The target is a CRISPR-associated endoribonuclease from Bacteroidota, or possibly one domain of it, and the binder is a nanobody. All structures and outcomes here are model predictions, so experiments might show something different.

Target sequence: MRFKLILIIDRNTKGDRIPLNYQYAASSLIYRILSNSGSEFSSWLHENGFQDDQRRFKLFTFSRLFMPRYSIEGPYLKILSNTVEWYISFLPDRSTQEFVQGLFREQSFELGDRRANIRFRVQSVEMLPSPVFTETMVFETLSPACIVRQEDDGSEKYISPDHPDATDIVRLNLLNKYRAFYGHDFPEERFPFYLRALTKPRSSLIAIKEGTPQESKIRGFMCRFELTAPLELVKIMYETGLGSKNSQGFGMSEDATNR

Starting nanobody: QVQLVESGGGVVQAGGSLRLSCAASGSKLGIYTMAWYRQAPGNVRRLVAAINVIFGITNYEDSVRGRFTISRDNAENTVSLQMNSLKPEDTAIYYCNVWFVDDDFSKSYSSWGQGTQVTVSS

The predicted pose of the binder on its target:
Amino acid sequence: MRFKLILIIDRNTKGDRIPLNYQYAASSLIYRILSNSGSEFSSWLHENGFQDDQRRFKLFTFSRLFMPRYSIEGPYLKILSNTVEWYISFLPDRSTQEFVQGLFREQSFELGDRRANIRFRVQSVEMLPSPVFTETMVFETLSPACIVRQEDDGSEKYISPDHPDATDIVRLNLLNKYRAFYGHDFPEERFPFYLRALTKPRSSLIAIKEGTPQESKIRGFMCRFELTAPLELVKIMYETGLGSKNSQGFGMSEDATNR
Amino acid sequence: QVQLVESGGGVVQAGGSLRLSCAASGSKLGIYTMAWYRQAPGNVRRLVAAINVIFGITNYEDSVRGRFTISRDNAENTVSLQMNSLKPEDTAIYYCNVWFVDDDFSKSYSSWGQGTQVTVSS
């Protein structure tokens, strides 16, 4: 299930700037909102996600922040408009309901770090209708897609959506997401599957947990792409994002079939 | 690594009940699914029931829906299968499965129990 948030900046409480590298803070905010629902899921996710990052549940994604007017001031994003659009998508219906409940209970939240943060108030939360899923659809990224290739030496490489290996990596990622959610393997062994970049992918290097011992740099790609897959795998890609690290703000995509 | 020990199998009359149990030992894992599979003589191993241990989402083979209930005790790392209204066609070896995946959904692996025999006589 997918949400469109309209956020208003509360300039009376905090500033008008956030770090350009805001994705990790946004991920942490979503986990905090889920924990405020008071459900067994929220309690489990909070306890396991914040005590050991390796144990956090990952079946959601989110967009970049969208605003009409902004400026870049060194490592900071200064928001010049009064409103910000933000999109968040969850595969599990349970986490979607708890997320919405948590947002309404809080009415406002902060985003950023100790040096630069903004207090937002939620103006509106719109639950977006799903597109009509077909086995071949066109998408556009709303946040950079991270496609991880595991190397023989245990290192990771971040490959472009137009790389020859990208289709097979995304296929396995979606099959693993299917089993992680439904508890059993996808029932078909052979099916049409193809990922095709429709624009030249543009890369971004994104730091996660910047300034900590656990800092990592992740390369993601923005593009328009076509996906051919069984309907359930197309739906899983839509709700969780393209590729990996989705819960850290990677790979959210919107339907662009008629654009 | 996780080791799985199944119990609760046996012989029962049609219409009877059994409760299978699977105890997991070894390191605790954050994200996994637990499942029961069964294999009748001359057939492939097939899913009976699965539970997503994070969301509690359950899935059942159509022939057992409404008769079997999968459940998990997180405190004891135990998955159970309550089997009611048993039929002769439920006769099989029942296997516990735990499935693991990394944070990138790029690598996965399974652990299997040794199996426990369930025999339903008419």

Residues are numbered sequentially along each chain, without an antibody numbering scheme, and all mutations are in the binder. The starting design, which is the first parent sequence, lays CDR2 against an aromatic patch that includes target F57 and F181. CDR3 follows the target helix bearing N173, N176 and A180 and reaches the loop at S244 and K245.

## Design 1

By your best estimate, does I57V strengthen, weaken or preserve binding? It preserves it, by this prediction. The shorter CDR2 side chain no longer reaches target F181, suggesting that this contact is dispensable here. The parent sequence stays.

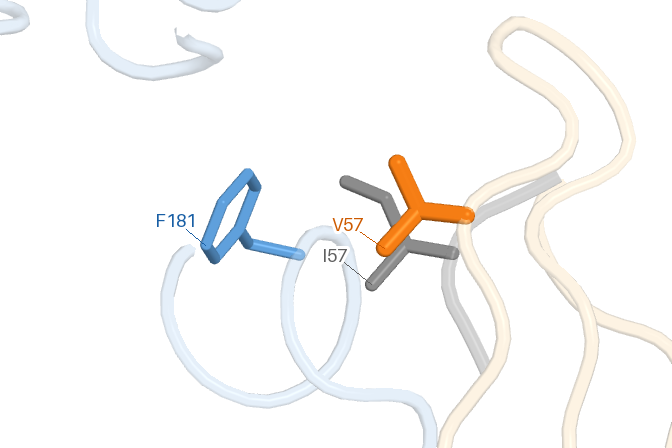
I57V beside target F181, with the old side chain gray, the new one orange and target residues blue. Here and below, any dashes link polar atoms that lie close in one sampled model; the text follows the consensus of the predictions, so the two can differ.

## Design 2

Does T33V hurt predicted binding? No, it helps, and the mutation is carried forward. This CDR1 position keeps its contact with target G183 while losing A180. Valine replaces threonine's hydroxyl with a methyl group, which may suit a close fit against the target better.

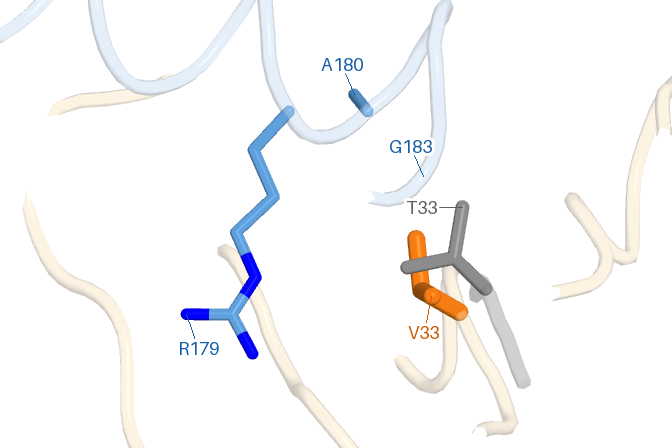
T33V with target R179, A180 and G183.

## Design 3

Does I31Y/V33I/D104Q leave binding intact? No, it is predicted to impair binding, so the parent sequence stays. In CDR1, position 31 loses its backbone hydrogen bond to target R56, while I33 adds contact with A180. In CDR3, Q104 removes a like-charge pairing with target E156 but forfeits the salt bridge to K245. Either lost bond could contribute.

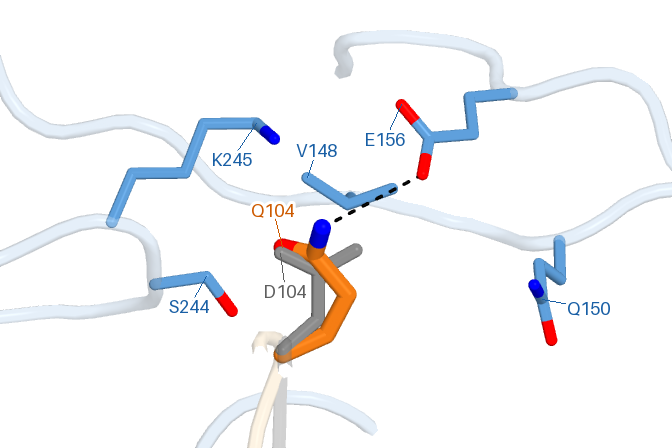
D104Q with target E156, S244 and K245.

## Design 4

Does V53Y compromise recognition of the target? No, predicted recognition is about the same, and the mutation is dropped. In CDR2, valine only grazes target G49, whereas tyrosine hydrogen-bonds to the R56 backbone. Binder Y32 and N52 meanwhile lose their bonds to target R56 and A180, so gains and losses may cancel.

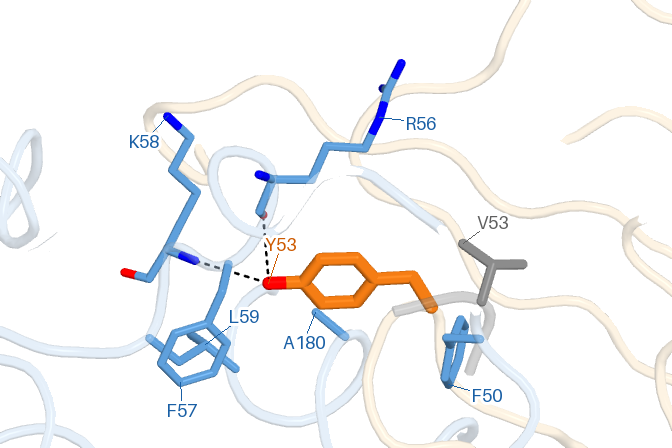
V53Y with target F50, R56 and F57.

## Design 5

Could K28T/F55Y boost affinity for the target? Yes, the prediction improves, and this becomes the parent sequence. CDR1 position 28 makes no lasting contact either way. In CDR2, Y55 gives up target W44, P92 and F181 but stays against F57 and hydrogen-bonds to the L59 backbone. A ring with a polar tip plausibly suits this spot, though neither mutation is tested alone.

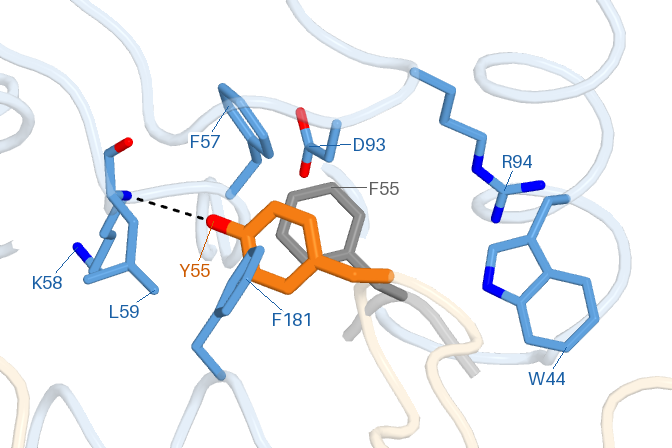
F55Y with target W44, F57, L59 and F181.

## Design 6

Would Y32M/N97S hurt how this binder sticks? No, it is expected to have no real effect, and the parent sequence stays. M32 in CDR1 still rests against target A180 but loses tyrosine's bond to the R56 backbone, which thus seems expendable. S97 in CDR3 surrenders only a faint contact with target R179.

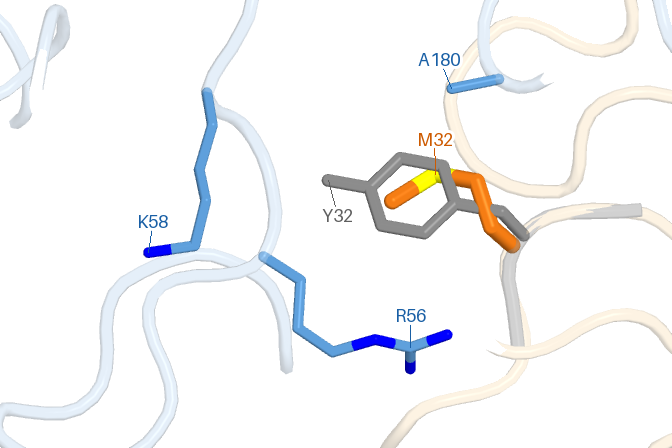
Y32M with target R56, K58 and A180.

## Design 7

Would you estimate that Y32H/V33T/N52G strengthens, weakens or preserves binding? It weakens it greatly, by this prediction, and is discarded. H32 loses the bond to target R56, T33 reverses an earlier gain while still touching G183, and G52 in CDR2 loses the bond to A180. Design 4 tolerates losing both bonds, so the contacts do not fully explain the drop. Glycine might also loosen the loop.

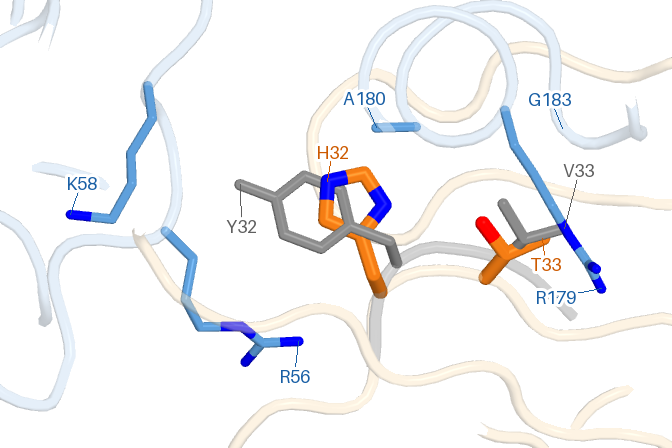
Y32H and V33T with target R56, A180 and G183.

## Design 8

Does S108E hurt predicted binding? No, it is essentially unchanged, so serine stays. This CDR3 position trades a hydrogen bond to target N176 for simple contact, suggesting that the bond adds little.

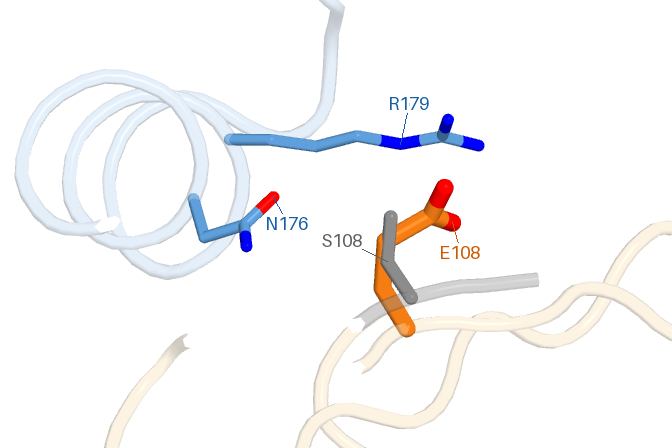
S108E with target N176 and R179.

## Design 9

Does Y32F/N52S/F100G leave binding intact? Yes, and it is predicted to improve it, giving a new parent sequence. F32 keeps its contact with target A180 but not the R56 bond. S52 hydrogen-bonds to the backbones of both target A180 and F181, where asparagine reaches only A180. CDR3 position 100 has no lasting contact before or after. Small serine may fit the helix end better, but the credit cannot be separated.

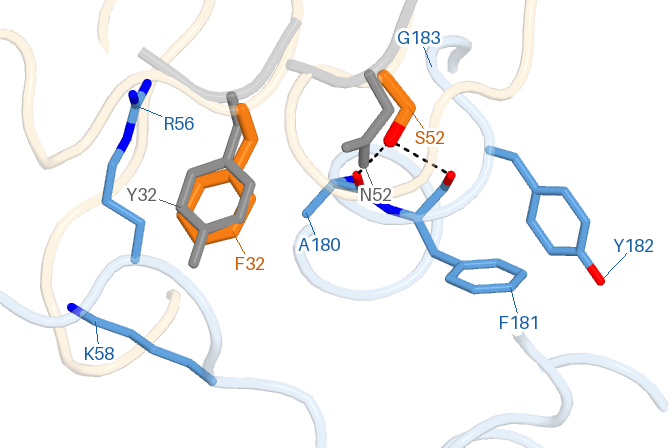
N52S and Y32F with target R56, A180 and F181.

## Design 10

Does F32Y/Y55F/W99R compromise recognition? Yes, predicted recognition suffers badly, and the parent sequence stays. The binder shifts, with Y32 moving from target A180 toward H184 and D185, and F55 leaving the F57 and L59 patch. In CDR3, R99 loses tryptophan's hold on target N176, R179 and A180. A positive charge may be unwelcome beside R179.

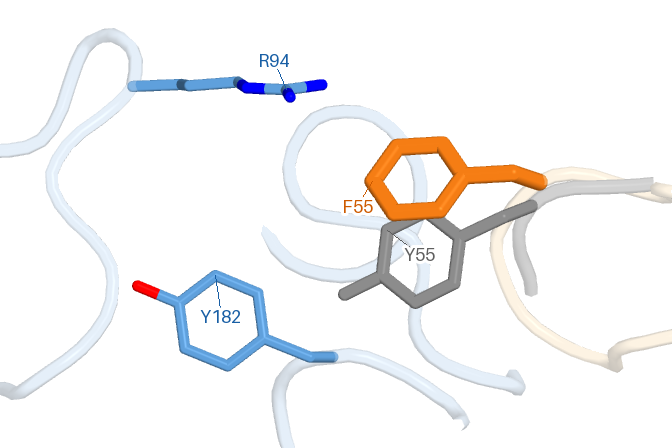
Y55F with target R94 and Y182, the parent overlaid on the new pose.

## Design 11

Could N59Q/W99Q/K107T boost affinity? No, it is predicted to reduce it sharply, and is discarded. Q59 in CDR2 loses the bond to the target Y182 backbone and the contact with H184. Q99 leaves the helix, and T107 in CDR3 leaves target Q150. Both replacements of W99 accompany large losses, suggesting that its broad ring matters, though other mutations are present each time.

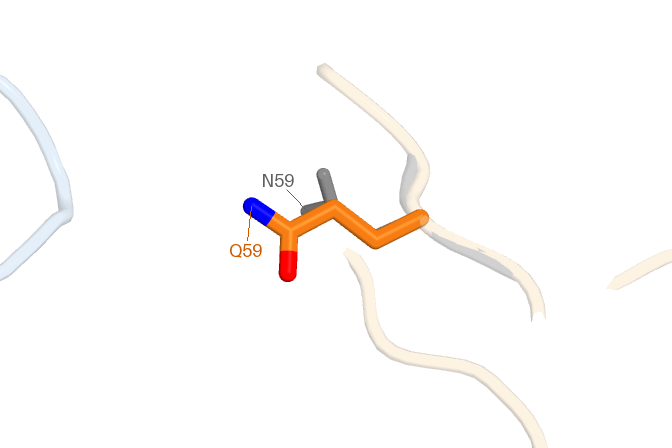
N59Q, the parent overlaid on the new pose, with no target residue close enough to draw.

## Design 12

Would N59Y/F105R hurt how this binder sticks? Yes, it is predicted to hurt severely, so the parent sequence stays. The binder docks differently, with Y59 moving from target Y182 and H184 to Y70, S71 and I72, and R105 bonding through its backbone to K217. In the parent, CDR3's F105 nestles among target K58, L59, N173, N176 and K177, where the lysines could repel arginine.

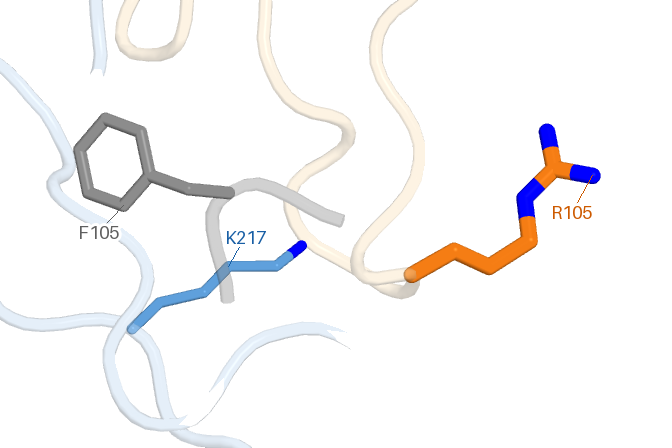
F105R with target K217, the parent overlaid on the new pose.

## Design 13

By your best estimate, does V33I/V53T strengthen, weaken or preserve binding? It weakens it, by this prediction, and is dropped. Position 33 still meets target R179 and G183, and position 53 still skims R56, so the contacts offer no explanation. I33 also appears in design 3, hinting that it is too bulky.

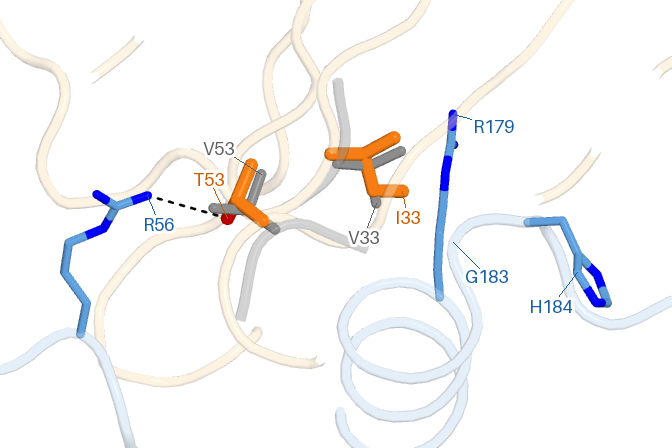
V33I and V53T with target R56, R179 and G183.

## Design 14

Does I54L/S106A hurt predicted binding? No, it stays about level, and the parent sequence is kept. In CDR2, leucine sits against target W44, R56 and F57 just as isoleucine does, adding a backbone bond to R94. CDR3 position 106 remains marginal, brushing target Q150, L172 and N176.

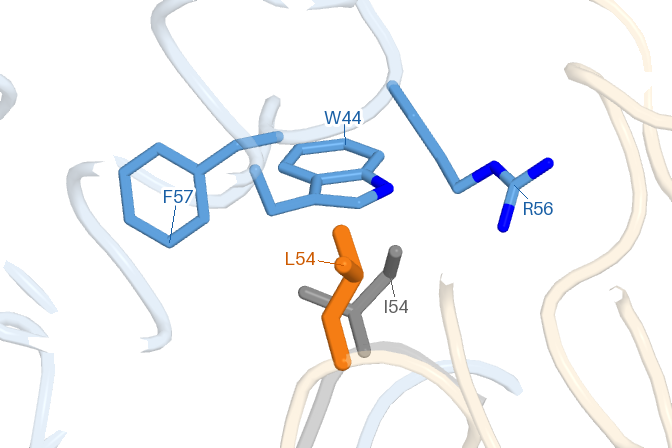
I54L with target W44, R56 and F57.

## Design 15

Does L29H/Y55F/F105N leave binding intact? No, predicted binding is heavily impaired, and the design is discarded. H29 in CDR1 trades contact with target Q54 for a backbone bond to R56. F55 loses the hydrogen bond to target L59, and N105 no longer spans K58, L59 and the helix. Weaker anchoring to that target loop is a plausible cause.

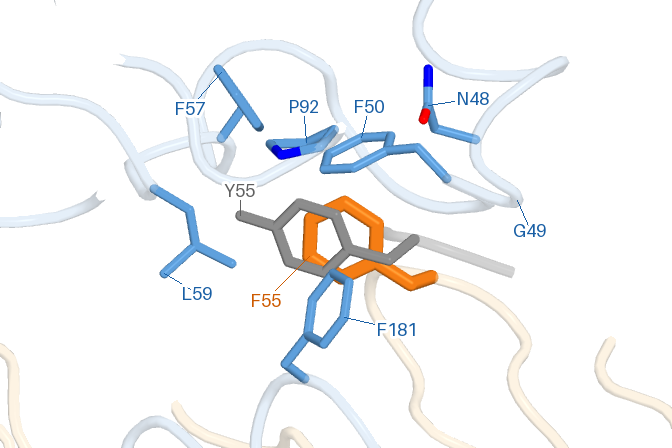
Y55F with target F57, L59, P92 and F181.

## Design 16

Does Y55I/D104S compromise recognition? Yes, predicted recognition declines, so the parent sequence stays. I55 abandons target F57 and L59, touching F50 and F181. S104 keeps its backbone bonds to target N173 and S244, but the K245 salt bridge becomes an ordinary hydrogen bond. Either change could be responsible.

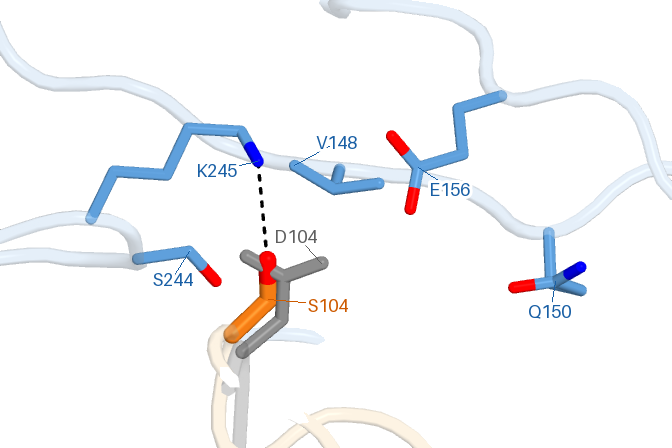
D104S with target E156, S244 and K245.

## What this target wants

The best overall is design 9, carrying K28T/Y32F/T33V/N52S/F55Y/F100G. Its predicted binding is far better than the starting design's, and its interface is modelled with confidence.

Final nanobody: QVQLVESGGGVVQAGGSLRLSCAASGSTLGIFVMAWYRQAPGNVRRLVAAISVIYGITNYEDSVRGRFTISRDNAENTVSLQMNSLKPEDTAIYYCNVWGVDDDFSKSYSSWGQGTQVTVSS

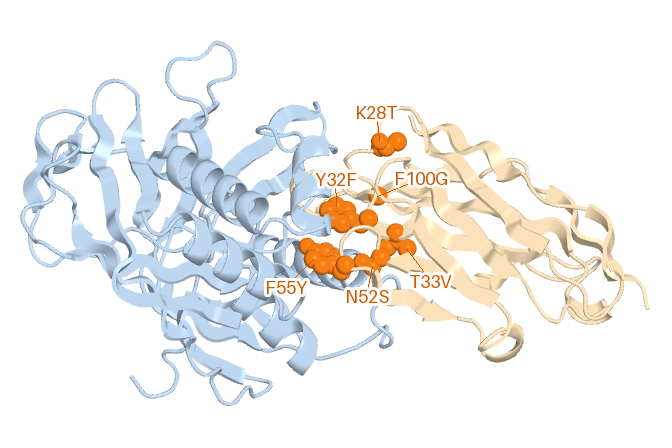
The final complex, with the target pale blue, the binder pale orange and mutated side chains as orange spheres.

The predictions favor aromatic anchors on the binder: W99 against the target helix, F105 between that helix and the K58 and L59 loop, and Y55 beside F57, bonding to the L59 backbone. They favor compact, nonpolar V33 against target G183, and isoleucine or leucine at 54. Polar S52 and N59 suit the exposed target backbone from A180 to Y182, and acidic D104 complements target K245.

Binder positions 53, 57, 106 and 108 tolerate some change. The predictions argue against polar or positive residues at 99 and 105, replacing Y55, enlarging 33 or 59, glycine at 52, and removing the charge at 104. Apart from valine's advantage over threonine at 33, these preferences are mostly inferred from combined mutations.